# Editing a nanobody against an Actinomycetes HEPN domain-containing protein

Target, a HEPN domain-containing protein from Actinomycetes: MKWEQGRVVVDHMIVDGELERVQASREHADRLLEQAKRHVESAEQTCASDPEGAYGMLYDAGRKALWSVLANQGLRPTRQGDHLAVYRAVTAQLDPPMGPQLRPFDRMRRQRHAAEYPQADTPELVSVDVLDDVPKIQAIVHIAEGVLDSMSVF

Starting nanobody, numbered sequentially rather than by an antibody scheme: EVQLVESGGGLVQAGGFLRLSCELRGSALPLPYSAWFRQAPGKEREFVAGMGKKTYYGEFVKGRFTISRDNAKSTVYLQMSSLKPEDTAIYFCARALVPMSPSAPESYHYWGRGTQVTVSS

The predicted pose of the binder on its target:
């Protein structure tokens, strides 16, 4: 049975050019999840010396975890859709009930951008900022792993 | 509307058997993670058994209970054997899309109303 929740939203994203259909690949999804887990570990290991770089890596872990759901469904974000399309497409399909666990990714997306282009009054990222968000990204990885068998070809 | 309907509770003598059932009705989502919890008066809900890709049991179970499912009927079972008076409780079934912690009640978003199990000496 095909996954029905959020289908109208995802269909509109395809028509609007934010997502495109590709061959569904469980192997690609598994590779993305493996990369995401390595990024979390690397972020933990480097956050004391390079908290900004570690935060970007942690954010990329979340992005790849969400992307793994789409890769398994035969979907890919376009340049127009970018990282927001990945978040919106997965959230439309999983919320409810997973919205509270997914929303930290969007906050981190905005915070990562501020950290990469700091202004004179931008607070510095410190290692605790990275460590506080590790469990939030780990939850997203866990969700992605848990739904792949239920969310095959779109 | 999503409903979880428990059945199979009742009064049984110590050493006896019961099979609890929990049917999922009205869900548009596949809710593949199932669990049983129990609650005695004045106590917190206690994890009994869970099933997703793997099965999990609370430590007090010690092989006496078995969780199983029949996907064609959207039903999860708890087979209870060697029942003891301390197993007396209301037993609740719960479902989730993906639980963050399989043994934590807050990880489950859909709950049945519960079925009373009473074990007499």
């Amino acid at each position: 049975m095909k996954w029905e929740q959020g289908r109208v939203v995802v269909d509109h994203m395809i028509v609007d050019g934010e997502l495109e259909r590709v061959q569904a690949s469980r192997e690609h999804a598994d590779r993305l999840l493996e990369q995401a887990k390595r990024h979390v570990e690397s972020a933990e290991q480097t956050c004391a010396s390079d908290p900004e770089g570690a935060y970007g890596m942690l954010y990329d872990a979340g992005r790849k975890a969400l992307w793994s759901v789409l890769a398994n469904q035969g979907l890919r974000p376009t340049r127009q859709g970018d990282h927001l399309a990945v978040y919106r497409a997965v959230t439309a399909q999983l919320d409810p009930p997973m919205g509270p666990q997914l929303r930290p990714f969007d906050r981190m997306r905005r915070q990562r951008h501020a950290a990469e282009y700091p202004q004179a009054d931008t607070p510095e990222l410190v290692s605790v900022d990275v460590l506080d968000d590790v469990p939030k990204i780990q939850a997203i990885v866990h969700i992605a792993e848990g739904v792949l068998d239920s969310m095959s070809v779109f | 509307e999503v409903q979880l309907v428990e059945s199979g509770g009742g009064l049984v003598q110590a050493g006896g058997f019961l099979r609890l059932s929990c049917e999922l009705r009205g869900s548009a989502l596949p809710l593949p993670y199932s669990a049983w919890f129990r609650q005695a008066p004045g106590k917190e809900r206690e994890f009994v058994a869970g099933m997703g890709k793997k099965t999990y049991y609370g430590e007090f179970v010690k092989g006496r209970f078995t969780i199983s499912r029949d996907n064609a009927k959207s039903t999860v079972y708890l087979q209870m054997s060697s029942l003891k008076p301390e197993d007396t409780a209301i037993y609740f079934c719960a479902r989730a899309l993906v639980p963050m912690s399989p043994s934590a009640p807050e990880s489950y978003h859909y709950w049945g109303r519960g079925t009373q199990v009473t074990v007499s000496s």

All structures and binding outcomes here are computed predictions, with no affinity measurements behind them.

## The surface around target Trp3, Pro97 and Gly146

Design 1 changes leucine 97 to asparagine in the binder's CDR3 loop. It is predicted to bind far worse than the parent (the best design so far, here the starting nanobody). Leu97 lies against target Trp3, Pro97, Met98 and Val147, whereas the variant cannot be placed reliably. A polar amide probably suits this greasy patch poorly.

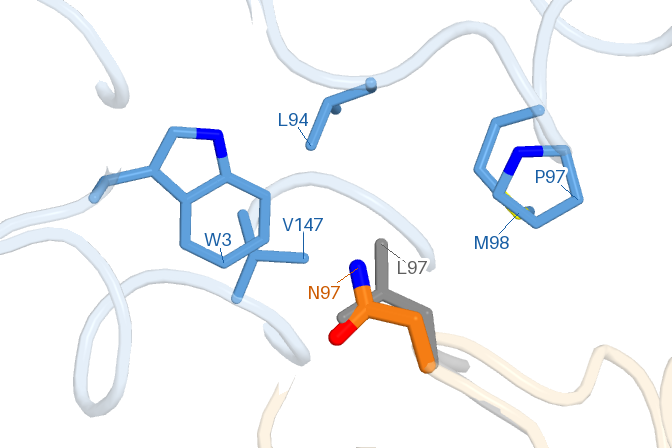
Leucine 97 to asparagine, overlaid on the parent's pose, with the old side chain gray, the new one orange and target residues, including Trp3 and Pro97, blue. Dashes in these pictures mark polar contacts in a single prediction; the text counts only contacts that most of the models share.

Design 2 changes tyrosine 33 to leucine in CDR1 and is predicted to bind much worse. Tyr33 only grazes target Gly146, so its contacts do not explain why no convincing complex emerges.

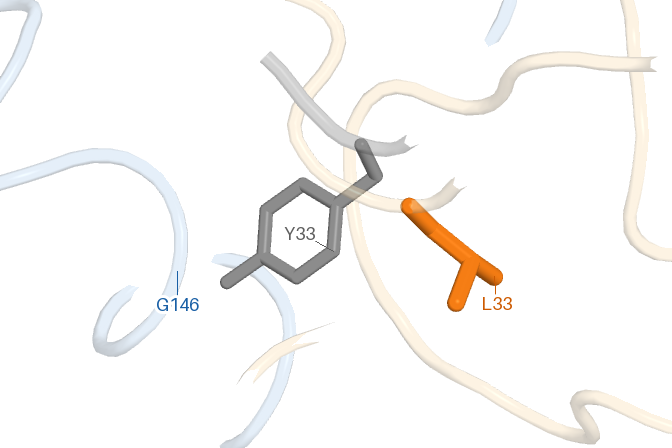
Tyrosine 33 to leucine, with target Gly146.

Design 3 combines proline 30 to arginine in CDR1 with leucine 97 to histidine. Predicted binding is far worse. Both original residues touch target Trp3, and the variant has no dependable placement. Added polarity or the loss of proline's rigidity could be responsible, but the edits cannot be separated.

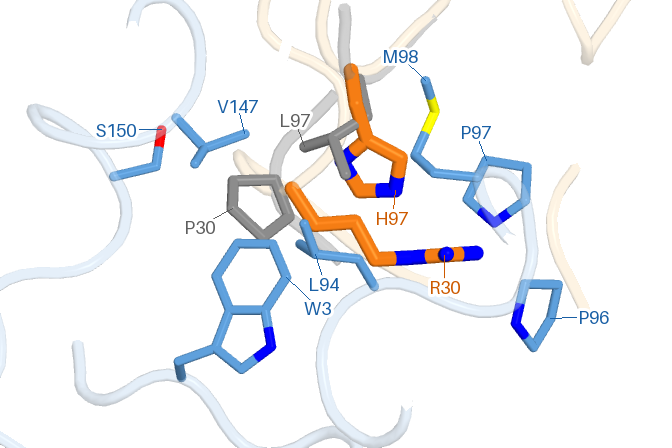
Proline 30 to arginine and leucine 97 to histidine, overlaid on the parent's pose near target Trp3, Pro97 and Met98.

Design 4, leucine 97 to valine, is predicted to bind about as well as the parent, which stays. The shorter side chain keeps only the contact with target Pro97. Compared with asparagine, it suggests that nonpolar character matters more here than reach.

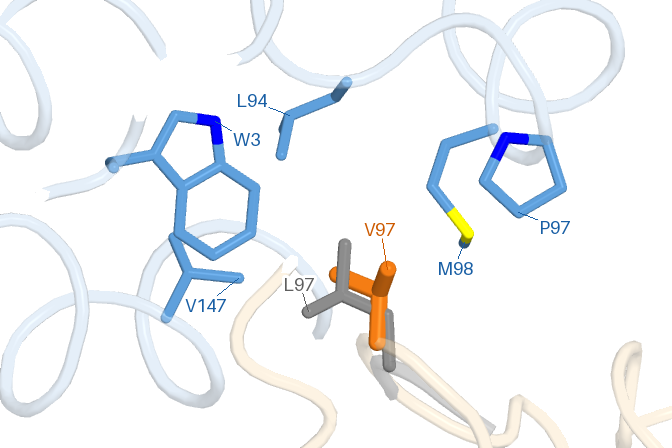
Leucine 97 to valine, with target Trp3, Leu94, Pro97, Met98 and Val147.

Design 5 pairs leucine 29 to valine with tyrosine 33 to leucine, both in CDR1, and is predicted to bind worse. Like Leu29, Val29 meets target Trp3 and Gln5, but Leu33 finds no consistent partner. Binder Leu97 loses target Val147, while binder Val98 trades target His142 and Gly146 for Met98, suggesting that CDR3 shifts. Why the pair costs less than Leu33 alone is unclear.

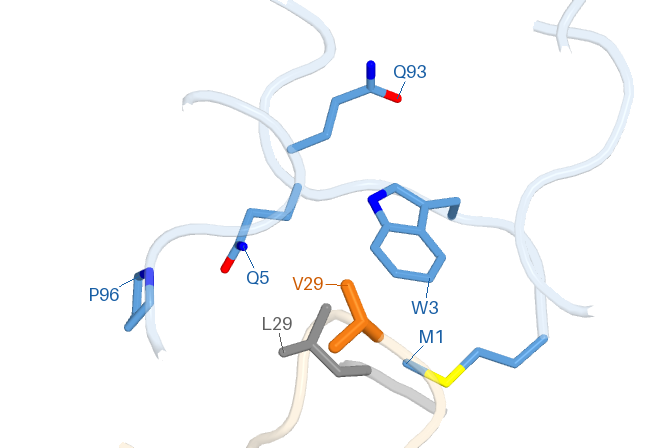
Leucine 29 to valine, with target residues including Trp3 and Gln5.

Design 6, tyrosine 33 to arginine plus leucine 97 to aspartate, is predicted to bind far worse. The parent's light touch on target Gly146 and its contacts around target Trp3 give way to an uncertain placement. Burying aspartate in a nonpolar patch is probably costly, although losing Tyr33 may also contribute.

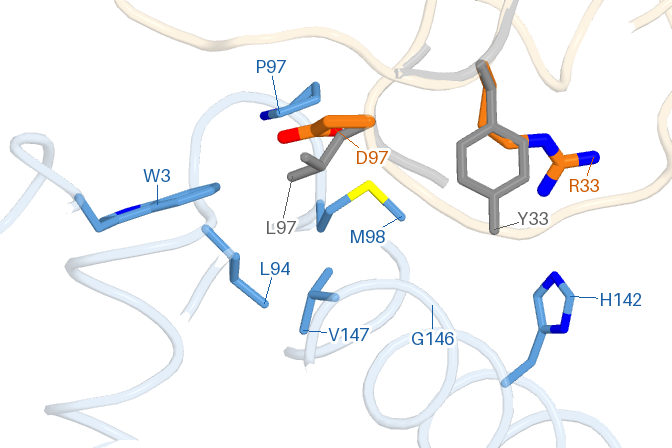
Tyrosine 33 to arginine and leucine 97 to aspartate, overlaid on the parent's pose near target Trp3, Pro97 and Gly146.

Design 7 makes two CDR3 edits, valine 98 to leucine and histidine 109 to leucine, and modelled binding is much worse. In the parent, Val98 rests on target His142, Ile143 and Gly146, and His109 on target Pro97. The variant yields no reliable complex. Leu98 may crowd the helix, but either edit could be at fault.

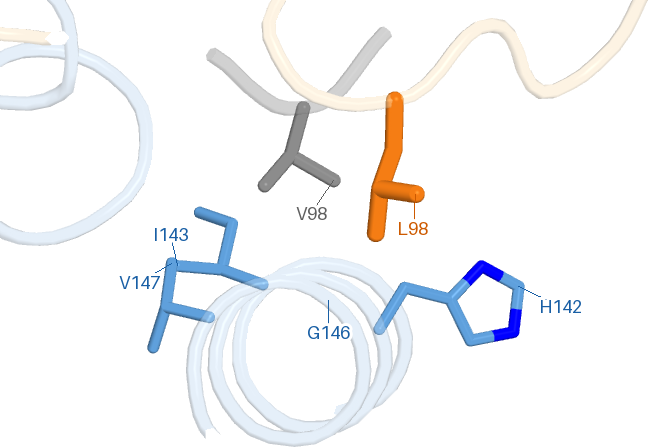
Valine 98 to leucine, with target His142, Ile143, Gly146 and Val147.

## The target's N-terminal loop

Design 8 changes leucine 29 to isoleucine. It is predicted to bind better and becomes the parent. Ile29 keeps the same target partners, Trp3 and Gln5, and the gains appear elsewhere: binder Ala28 forms a hydrogen bond with target Glu4, backbone to backbone, and binder Tyr110 meets target Pro97. Isoleucine has leucine's size but branches closer to the backbone, which may seat the loops more favorably.

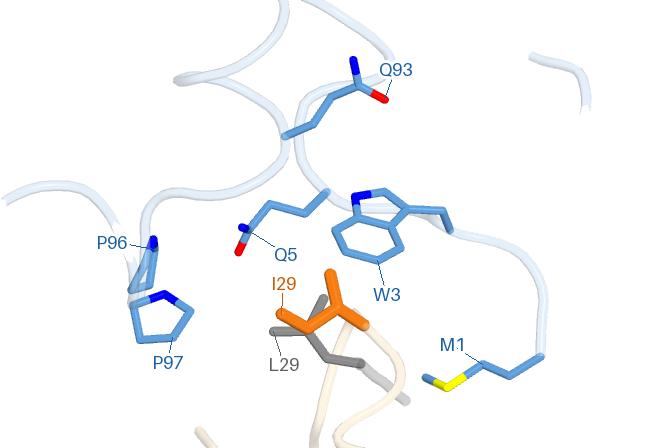
Leucine 29 to isoleucine, with target residues including Trp3, Gln5 and Pro97.

## The helix carrying target His142 and Asp149

Design 9, proline 99 to valine in CDR3, is predicted to bind worse than this new parent. Either residue makes a hydrogen bond from its backbone to target His142, so the contacts offer no explanation. Proline's ring may help hold the loop's shape.

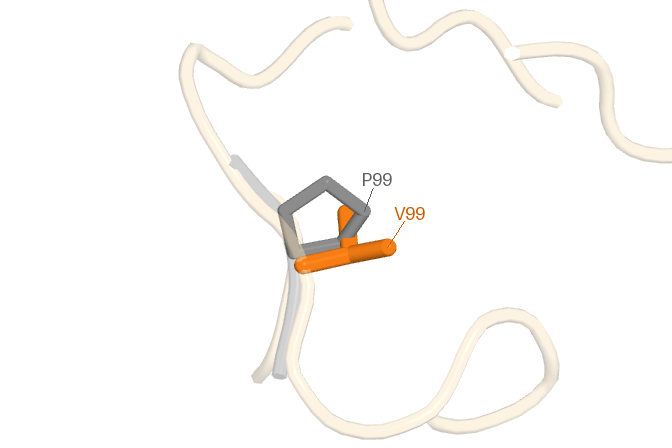
Proline 99 to valine, with no target residue near enough to draw.

Design 10 changes valine 98 to tryptophan, and the prediction is far worse binding. In this parent Val98 sits against target His142 and Gly146, but with tryptophan the placement becomes unreliable. Glycine lets a partner approach a helix closely, probably leaving too little room for an indole ring.

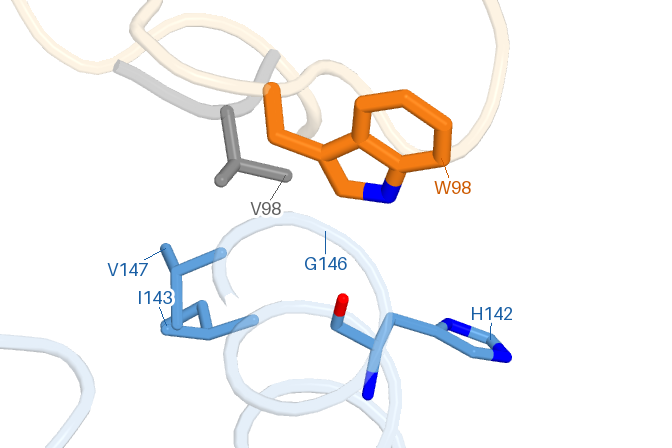
Valine 98 to tryptophan, with target His142, Ile143, Gly146 and Val147.

Design 11 joins serine 27 to lysine in CDR1 with lysine 53 to isoleucine in CDR2. It is predicted to bind much worse. The parent's Ser27 only brushes target Met1, while its Lys53 forms a salt bridge with target Asp149. The variant docks unconvincingly, plausibly for want of that charge pair, though neither edit is tried alone.

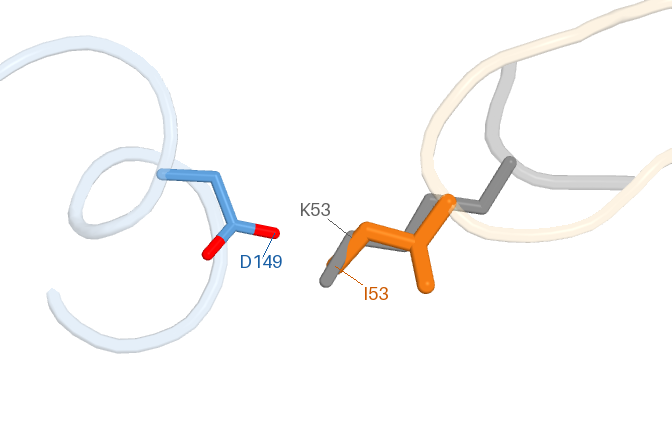
Lysine 53 to isoleucine, with target Asp149.

Design 12 combines proline 99 to valine with methionine 100 to phenylalanine. Predicted binding is essentially unchanged, and the parent stays. Val99 retains the backbone hydrogen bond to target His142. Phe100 covers target Ala139, His142 and Ile143, as methionine does, and also reaches Gln101. Since Val99 alone is unfavorable, the aromatic ring appears to compensate in this setting.

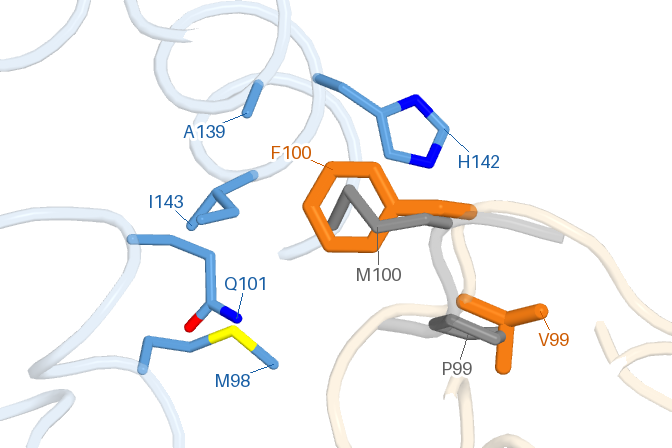
Proline 99 to valine and methionine 100 to phenylalanine, with target Met98, Gln101, Ala139, His142 and Ile143.

Design 13, valine 98 to arginine, is predicted to bind far worse. No credible arrangement replaces valine's fit against target His142 and Gly146. Every replacement tried here is larger than valine, whether aliphatic, aromatic or charged, which points to limited space.

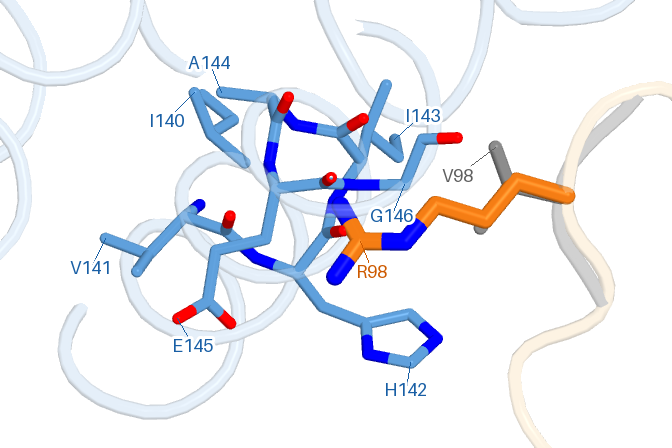
Valine 98 to arginine, overlaid on the parent's pose beside target Ile140 through Gly146.

## The target loops carrying Gln5 and Pro97

Design 14 changes alanine 28 to aspartate in CDR1 and leucine 97 to isoleucine. It is predicted to bind better and becomes the parent, with Ile29 retained. Asp28 keeps the backbone hydrogen bond to target Glu4 and adds contact with Gln5. Ile97 still touches target Trp3 and Pro97, but exchanges Val147 for Leu94 and Met98. Binder Lys53 also gains a hydrogen bond to the backbone of target Glu145. Isoleucine may fit the nonpolar patch more closely, but the credit belongs to the pair.

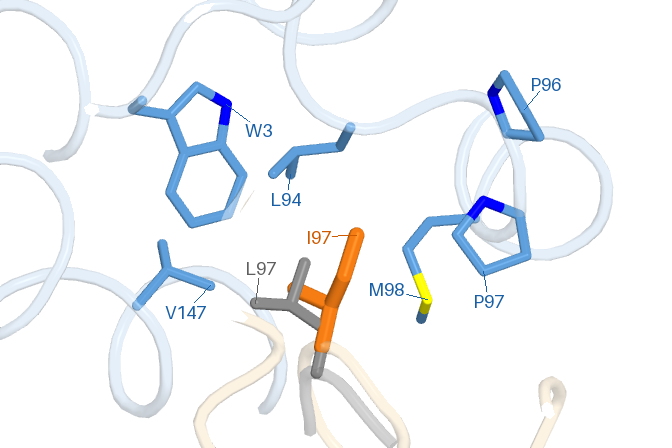
Leucine 97 to isoleucine, with target residues including Trp3, Leu94, Pro97 and Met98.

## Contacts farther along CDR3

Design 15 changes methionine 100 to phenylalanine on its own and is predicted to bind worse. Met100 lies on target Ala139, His142 and Ile143, but Phe100 instead touches Asp149 and makes a backbone hydrogen bond to Ser150, farther along that helix. Binder Lys53 loses its bond to target Glu145, consistent with a shifted pose. The contrast with design 12, which differs at binder positions 28, 97 and 99, suggests that the ring's effect depends on its surroundings.

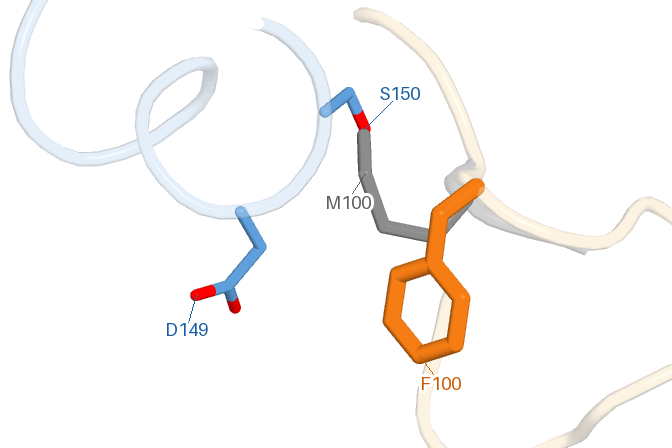
Methionine 100 to phenylalanine near target Asp149 and Ser150, with the parent overlaid on the new pose.

Design 16, tyrosine 110 to valine, is predicted to bind far worse. Tyr110 leans on target Pro97, whereas Val110 has no lasting partner, and the bond from binder Lys53 to target Glu145 again disappears. Aromatic rings often stack well against proline, and valine is probably too short to substitute.

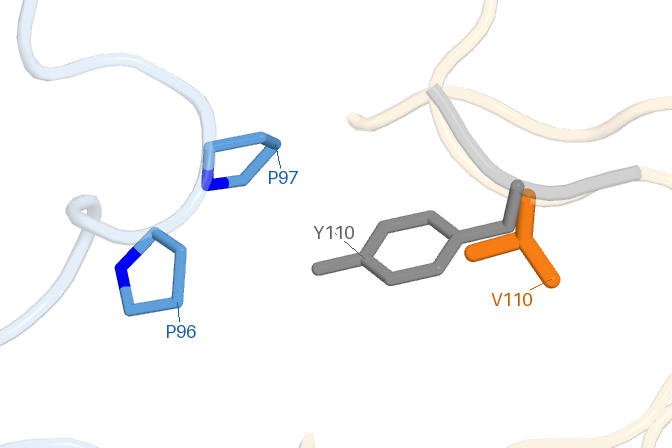
Tyrosine 110 to valine, with target Pro96 and Pro97.

## The interface as a whole

The best design overall is design 14, carrying alanine 28 to aspartate, leucine 29 to isoleucine and leucine 97 to isoleucine. It is predicted to bind far better than the starting nanobody, with moderate confidence in the modelled interface.

Final sequence: EVQLVESGGGLVQAGGFLRLSCELRGSDIPLPYSAWFRQAPGKEREFVAGMGKKTYYGEFVKGRFTISRDNAKSTVYLQMSSLKPEDTAIYFCARAIVPMSPSAPESYHYWGRGTQVTVSS

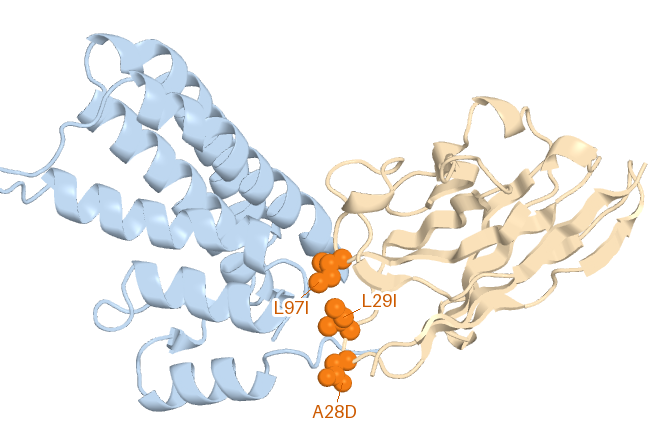
The final complex, with the target pale blue, the binder pale orange and side chains that differ from the start as orange spheres.

The predictions favor a binder that covers two largely nonpolar surfaces. Around target Trp3 and Pro97, they favor isoleucine at binder position 29 and an aliphatic side chain at 97, supported by Pro30, His109 and the ring of Tyr110. Binder position 28 contributes a backbone hydrogen bond, with aspartate favored in combination with Ile97.

Along the helix bearing target His142, they favor the binder's compact Val98, rigid Pro99 and flexible, hydrophobic Met100, with Lys53 offering a polar contact to target Glu145 or Asp149. They argue against polar or charged residues at binder position 97, anything larger than valine at 98, and loss of the tyrosine at 33 or 110. Phenylalanine at 100 calls for caution, because its predicted effect varies with the rest of the binder.